The target is a bacterial DUF3052 domain-containing protein.

Target sequence: MAGYSGTPLHRKLGIKAGHRVALLDAPAGFASALDGLPGGVVVSPALATDAPVDVIVLFVTERRVLTPRLDEARRGMAQDGGLWVAWPKRVSKVPTDVTDHVVREVALPTGLVDNKVCAIDGTWSGLRLVIRRGNRVPVG

Starting binder sequence: QSYKIFKIDLNKISEKEFKKIAKKYGLELSEGIFEDDGVKYAIAYKKDPNSKVYEILKKYEKIDN

Predicted structure:
Amino acid sequence: MAGYSGTPLHRKLGIKAGHRVALLDAPAGFASALDGLPGGVVVSPALATDAPVDVIVLFVTERRVLTPRLDEARRGMAQDGGLWVAWPKRVSKVPTDVTDHVVREVALPTGLVDNKVCAIDGTWSGLRLVIRRGNRVPVG
Amino acid sequence: QSYKIFKIDLNKISEKEFKKIAKKYGLELSEGIFEDDGVKYAIAYKKDPNSKVYEILKKYEKIDN
């Protein structure tokens, strides 16, 4: 939560007990903001190659990087998982050509749909993407 | 051939009424109602929409300025 004792970041991101979490291209120190994690959560700076990832947070500042990285993340996400794309807020003054429109423009043709927008922190806006229900393969 | 994305101002048309238009014109909808600066909006999209779709949606489009 942007506020003092509000919603913990892990809860905003939908991180639950036992989840695999990937923080792709995250700014230094971002993982420390995920304090208070539920039991059994595994956090990694890379996509797991041996199991689907339940929550992915992909940080990008450039549209040209977003397209290939989003495709990689989508391929590695769990069928019921969430893929967040994070881009700099205008007020952060971090240069970017990524907006919510750009994220949707790249993601929607791939079979993902957006279902949540929020501030991740003071620097980053986030848009949550999920696999469209008609495109999901049953999990074993 | 590409998807065109439309932000639909839900102060200009109700969600229920817009869903009828979306069905009639074959628009796909995102899974959520979003809000920016006090304006609630929906996201609709369609691959290669024709001019009639643009004409219909123009009336309800959320303007981001």

Nothing here has been measured: all structures and all effects on binding are computed predictions.

## Variant 1

The binder edits p.Glu28Trp + p.Phe34Gln fall in a loop and the second strand. The parent, meaning the best design so far, is the starting binder, which has no reliable placement on the target. The predicted annotation is affinity-reducing. The variant also lacks a reliable placement, so contacts cannot explain the difference, and both edits are dropped.

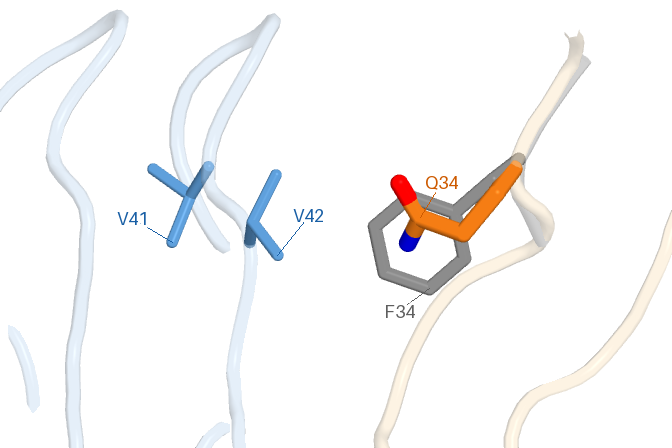
p.Phe34Gln near target Val41 and Val42, with the old binder laid onto the new pose; in all close-ups the old side chain is gray, the new one orange and target residues blue. Dashes in these pictures mark polar contacts in a single prediction; the text counts only contacts that most of the models share.

## Variant 2

The edits p.Ala42Ile + p.Ile43Thr alter neighbors in the binder's third strand, neither with known contacts. If tested, the pair is expected to come out far ahead of the parent, and it is carried forward. A defined interface appears, with Thr43 packing against target Arg104 and Asp114 and hydrogen bonding to Asp114. A small hydroxyl side chain plausibly suits this charged patch better than isoleucine. Ile42 makes no persistent target contact but might support the binder's fold, so neither edit alone can be credited.

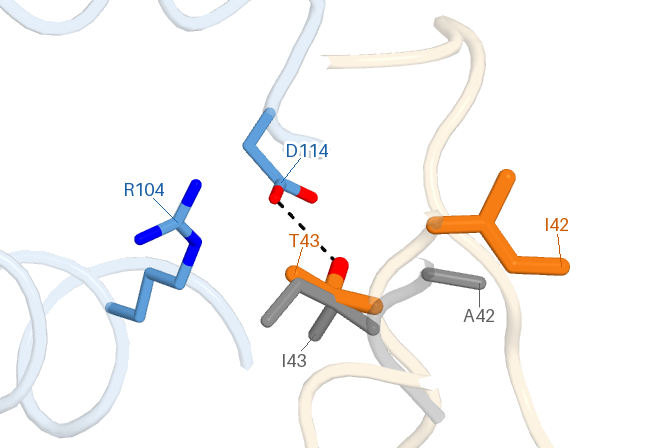
p.Ile43Thr and p.Ala42Ile with target Arg104 and Asp114.

## Variant 3

In p.Ile5Leu + p.Phe34Ala, first-strand Ile5 rests on target helix residues Arg104, Glu105 and Leu108, while Phe34 covers the target strand from Asp114 to Val117. Carrying both edits, the binder is predicted to bind far worse than the parent. It no longer docks convincingly. Alanine probably leaves the strand uncovered, although the altered branching at position 5 may also contribute.

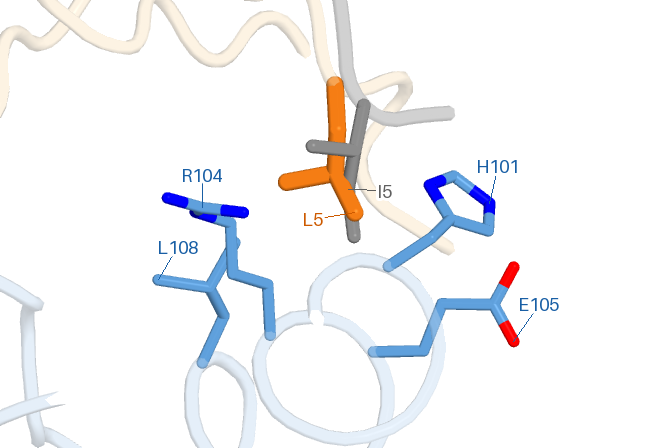
p.Ile5Leu with target His101, Arg104, Glu105 and Leu108.

## Variant 4

The edit p.Ser30His replaces a binder loop residue that sits against target Asp114. Its computed annotation is strongly affinity-reducing. No dependable pose remains, suggesting that an imidazole ring is too bulky where the loop approaches the target strand.

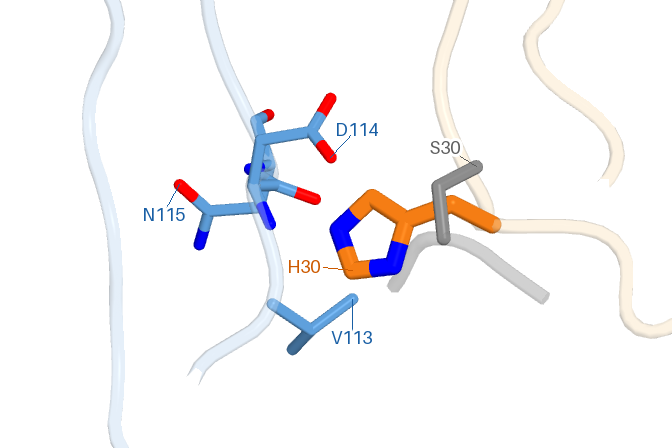
p.Ser30His with target Val113, Asp114 and Asn115.

## Variant 5

The pair p.Phe34Asp + p.Tyr41Ser removes the ring covering target Asp114 to Val117 and a third-strand tyrosine that grazes target Arg104. If tested, it should fall far behind the parent, according to the prediction. The binder's placement becomes uncertain. Aspartate would trade nonpolar packing for a negative charge near target Asp114, a plausible penalty that cannot be separated from the loss of Tyr41.

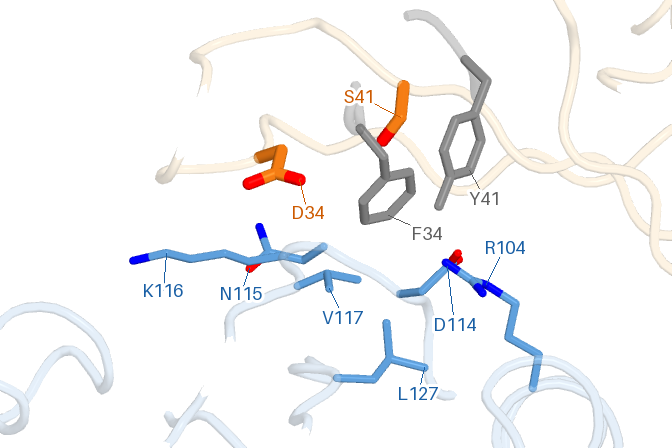
p.Phe34Asp and p.Tyr41Ser, laid onto the parent's pose, with target Arg104, Asp114 to Val117 and Leu127.

## Variant 6

With p.Phe34His + p.Tyr45Arg, the same phenylalanine changes alongside third-strand Tyr45, which packs against target Leu108 and hydrogen bonds to target Arg132. The binder carrying these edits is modelled as binding far worse than the parent. It finds no settled position. Histidine may be too polar for the strand patch, and the new arginine could be repelled by target Arg132.

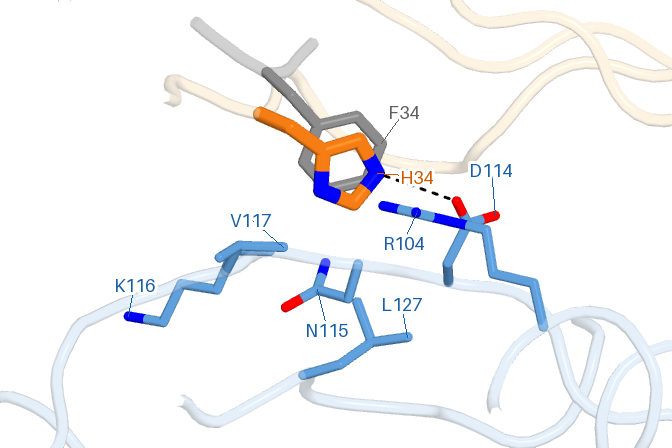
p.Phe34His with target Arg104, Asp114 to Val117 and Leu127.

## Variant 7

The edit p.Ser30Asp returns to the loop serine beside target Asp114. The predicted annotation is strongly affinity-reducing. Docking is again unreliable, possibly because two carboxylates would meet. Together with the histidine result, this suggests a site that needs a small, uncharged residue.

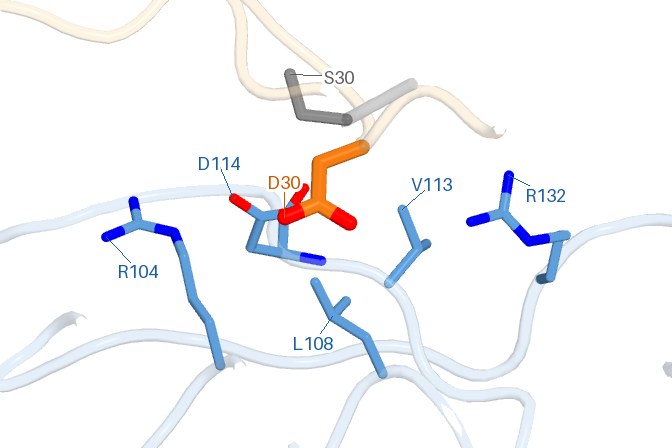
p.Ser30Asp, laid onto the parent's pose, with target Arg104, Leu108, Val113, Asp114 and Arg132.

## Variant 8

The edit p.Ile5Thr changes the residue lying on target Arg104, Glu105 and Leu108. If tested, it is expected to finish far behind the parent. Thr5 hydrogen bonds to target His101 but gives up the helix packing, and the hydrogen bonds from binder Tyr45 and the Leu29 backbone to target Arg132 disappear. Threonine may be too short to bond and pack at once.

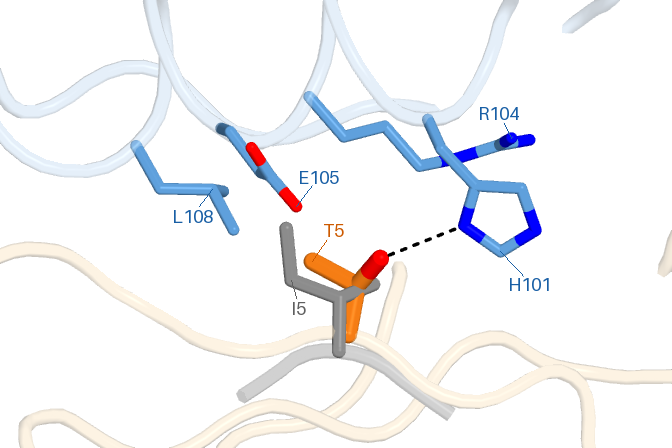
p.Ile5Thr with target His101, Arg104, Glu105 and Leu108.

## Variant 9

The pair p.Phe34Tyr + p.Lys58Tyr adds a hydroxyl to the ring over target Asp114 to Val117 and replaces a second-helix lysine with no lasting target contact. Carrying both, the binder is predicted to bind far worse than the parent. No trustworthy pose emerges. The strand patch may have no room or partner for the hydroxyl, though an indirect effect of Tyr58 remains possible.

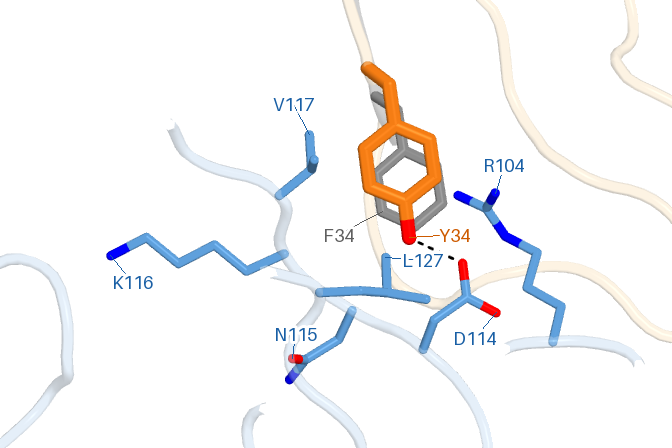
p.Phe34Tyr with target Arg104, Asp114 to Val117 and Leu127.

## Variant 10

In p.Lys7Glu + p.Glu31Asp, first-strand Lys7 forms a salt bridge with target Asp100 while lying near the like-charged Arg104. Loop residue Glu31 packs on target Val113, pairs backbone to backbone with Asp114 and hydrogen bonds to the Arg133 backbone. The computed annotation is affinity-reducing.

Asp31 keeps the backbone pairing and adds a backbone hydrogen bond to target Asn115, packing on Val130 and a salt bridge with Arg133. However, Glu7 now faces target Asp100 with the same charge, and binder Leu29 and Tyr45 lose their bonds to target Arg132. The charge reversal is a likely cost, though it is not isolated.

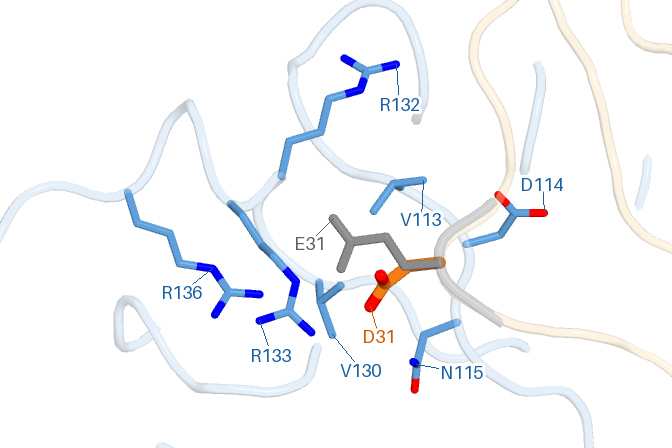
p.Glu31Asp with target Val113 to Asn115, Val130, Arg132, Arg133 and Arg136.

## Variant 11

The edit p.Phe34Leu, made alone, replaces the ring spanning target Asp114 to Val117. If tested, it is predicted to come out ahead, and it becomes the parent. Leu34 covers the same residues. Binder Glu31 gains a backbone hydrogen bond to target Asn115 and packing on Val130, and binder Tyr41 now hydrogen bonds to target Arg104. Lost are the contacts of binder Tyr3, Ile5 and Leu29 with target Pro109, Leu108 and Arg132, respectively. A more compact hydrophobic side chain may let the binder settle better against the strand.

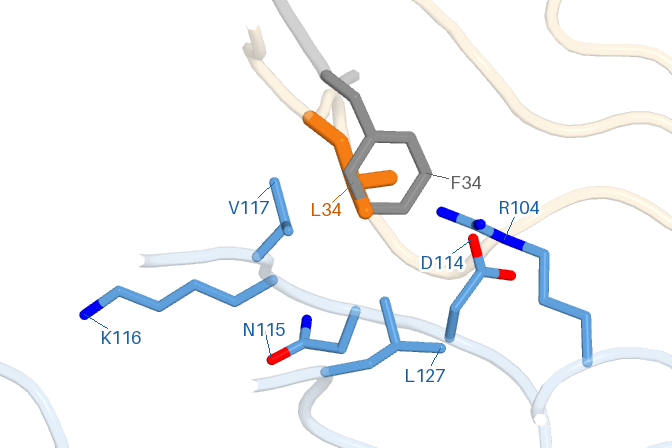
p.Phe34Leu with target Arg104, Asp114 to Val117 and Leu127.

## Variant 12

The pair p.Ile5Gln + p.Lys7Ala alters Ile5, now against target His101, Arg104 and Glu105, and Lys7, the partner of target Asp100. With these edits, the binder is expected to bind worse than the parent. Gln5 hydrogen bonds to the target His101 backbone and packs on His101 and Arg104, whereas Ala7 makes no stable contact. Binder Thr43 and Tyr45 lose packing on target Asp114 and Val113, respectively. The missing salt bridge may outweigh any gain at position 5.

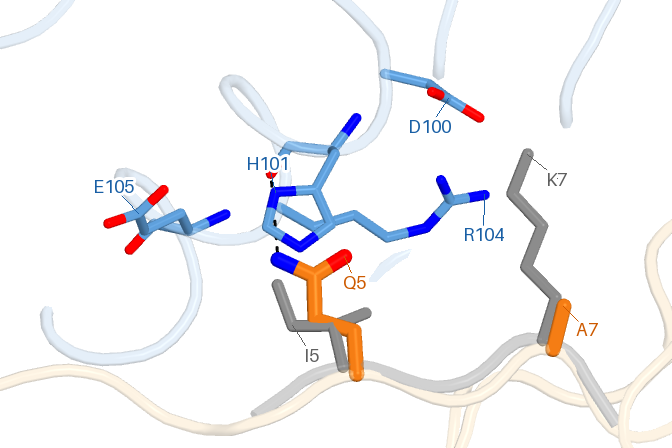
p.Ile5Gln and p.Lys7Ala with target Asp100, His101, Arg104 and Glu105.

## Variant 13

The pair p.Glu31Ser + p.Tyr41Lys replaces two hydrogen-bonding residues. Glu31 packs on target Val113 and Val130, bonds through its backbone to Asp114 and Asn115, reaches the Arg133 backbone and forms a salt bridge with Arg136. Tyr41 bonds to target Arg104. The predicted annotation is strongly affinity-reducing. The pose becomes unreliable, perhaps because serine lacks glutamate's reach and charge, or because lysine brings a positive charge toward target Arg104.

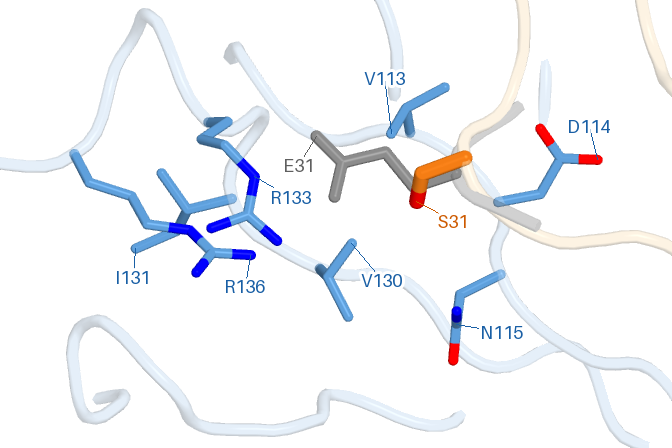
p.Glu31Ser, laid onto the parent's pose, with target Val113 to Asn115, Val130, Ile131, Arg133 and Arg136.

## Variant 14

In p.Glu28Lys + p.Leu34Phe, the loop glutamate salt-bridged to target Arg132 reverses charge, and phenylalanine returns over target Asp114 to Val117. If tested, the variant is expected to come out about level with the parent, which is retained. Lys28 packs against target Arg132 despite their like charges, and Phe34 covers the usual patch. Several shifts seen in variant 11 reverse, including the bond from binder Glu31 to target Asn115. The salt bridge at position 28 seems dispensable, although the contacts do not explain why leucine's earlier advantage fails to show.

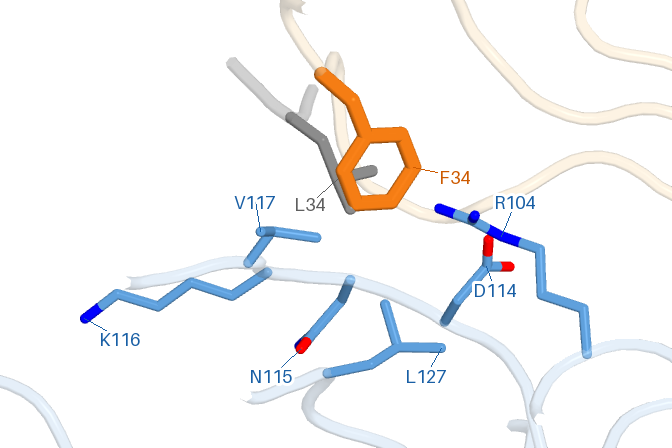
p.Leu34Phe with target Arg104, Asp114 to Val117 and Leu127.

## Variant 15

The pair p.Ile5Gln + p.Glu35Arg changes the isoleucine on target His101, Arg104 and Glu105, and a second-strand glutamate that only brushes target Val117. Carrying both edits, the binder is predicted to bind better than the parent, and both are kept. Gln5 makes the same contacts as in variant 12, with the same packing losses at binder Thr43 and Tyr45, but here Lys7 is intact. Arg35 stays peripheral. Glutamine seems long enough to pack on the helix while bonding to its backbone, a combination that threonine does not achieve.

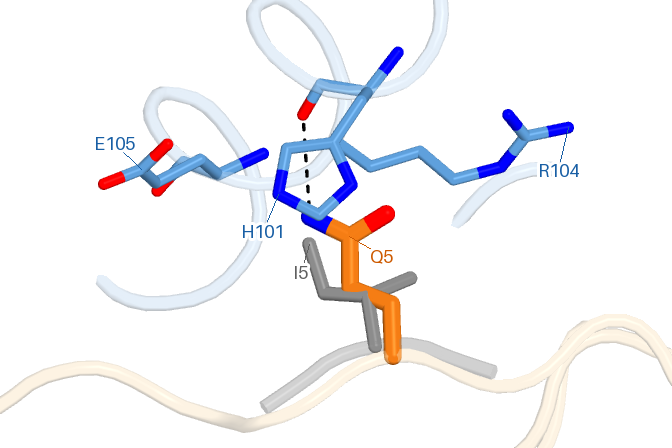
p.Ile5Gln with target His101, Arg104 and Glu105.

## Variant 16

The edit p.Tyr45Phe removes the hydroxyl from a residue that now packs on target Arg104 and Leu108 and hydrogen bonds to Asp114. Its computed annotation is affinity-reducing. Phe45 preserves the packing but cannot make the bond, and binder Thr43 also loses its hydrogen bond to target Arg104. The hydroxyl therefore appears to support a polar network around target Arg104 and Asp114.

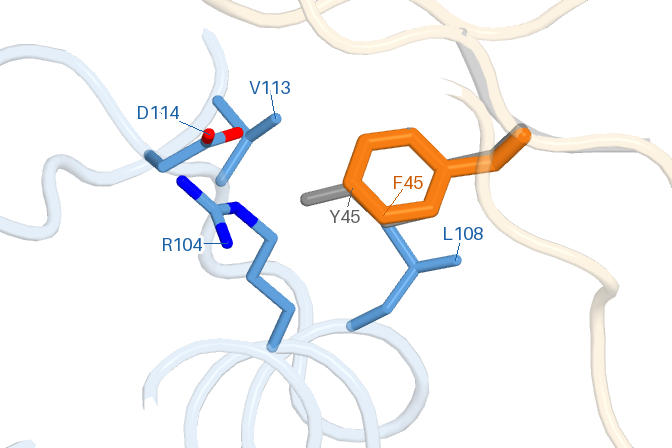
p.Tyr45Phe with target Arg104, Leu108, Val113 and Asp114.

## Variant 17

The edit p.Arg35Glu restores the original residue at a position skimming target Val117. If tested, it is predicted to be roughly level with the parent, so Arg35 stays. Glu35 is equally peripheral, while binder Glu31 trades a salt bridge with target Arg133 for packing on Arg132. This indifference to charge points to Gln5 as the source of the gain in variant 15. Because variant 12 differs from this one only by Ala7, it also supports keeping Lys7.

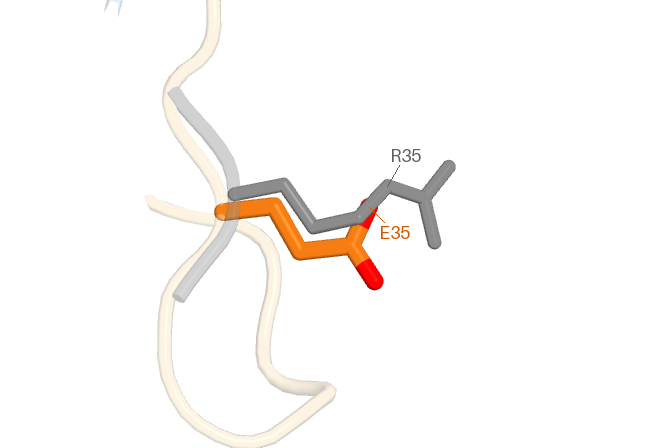
p.Arg35Glu, with no target residue close enough to be drawn.

## Variant 18

The pair p.Tyr3Arg + p.Leu29Ile alters two binder loop residues: Tyr3 lies against target Leu108, and Leu29 lightly touches target Val113. Carrying them, the binder is expected to bind far worse than the parent. No credible docking remains. Arginine may be a poor cover for the nonpolar target leucine, or β-branching at position 29 may distort the loop that holds binder Ser30 and Glu31.

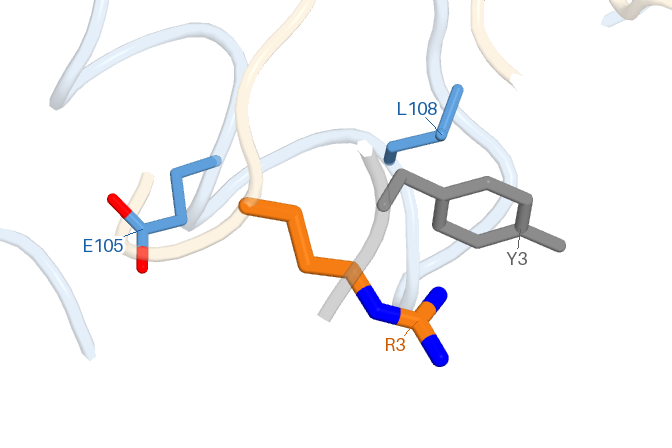
p.Tyr3Arg, laid onto the parent's pose, with target Glu105 and Leu108.

## Variant 19

The edit p.Gln5Arg replaces the residue that bonds to the target His101 backbone and packs on His101 and Arg104. The predicted annotation is strongly affinity-reducing. The binder loses its defined pose. Although target Asp100 and Glu105 are nearby, a longer, positively charged side chain probably crowds or repels target Arg104.

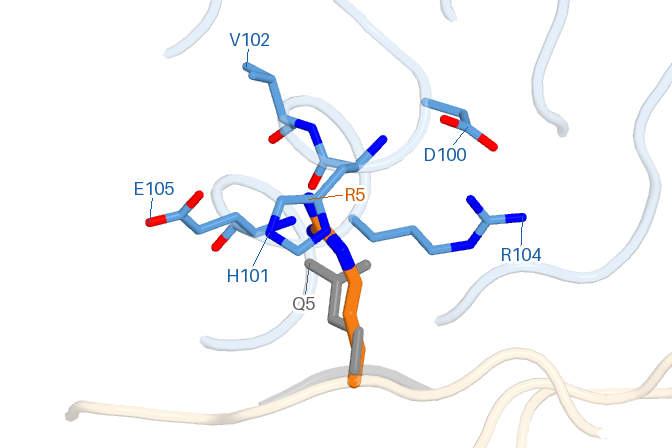
p.Gln5Arg, laid onto the parent's pose, with target Asp100, His101, Val102, Arg104 and Glu105.

## Final design and target preferences

The best design is variant 15, which carries p.Ile5Gln + p.Phe34Leu + p.Glu35Arg + p.Ala42Ile + p.Ile43Thr. It is predicted to bind far better than the starting binder, through a confidently modelled interface.

Final binder sequence: QSYKQFKIDLNKISEKEFKKIAKKYGLELSEGILRDDGVKYITAYKKDPNSKVYEILKKYEKIDN

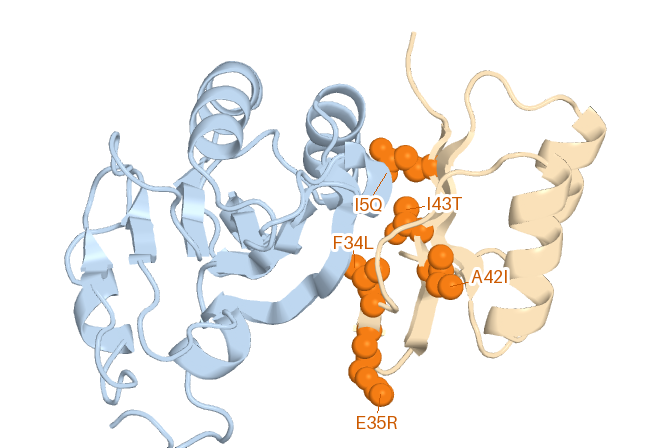
The final complex, with the target pale blue, the binder pale orange and side chains that differ from the start as orange spheres.

The predictions favor a binder that bridges the target's helix around Arg104 and its strand around Asp114. Between them, they favor hydroxyl-bearing side chains: binder Tyr41 bonds to target Arg104, Tyr45 to Asp114 and Thr43 to both. Along the helix, they favor Gln5 against target His101 and Lys7 opposite target Asp100, with binder Tyr3 and Tyr45 covering target Leu108. Along the strand, they favor a small, neutral Ser30, a Glu31 that pairs with the target backbone and reaches Arg133 and Arg136, and a hydrophobic residue at position 34, preferably leucine.

The predictions disfavor histidine or aspartate at binder position 30, threonine or arginine at 5, and removal of the Lys7 side chain or the Tyr45 hydroxyl. Small or polar residues at 34 and replacements of Tyr3, Glu31 or Tyr41 also look unfavorable, although each is seen only alongside another edit. Charge at binder position 35, and probably at 28, appears to matter little.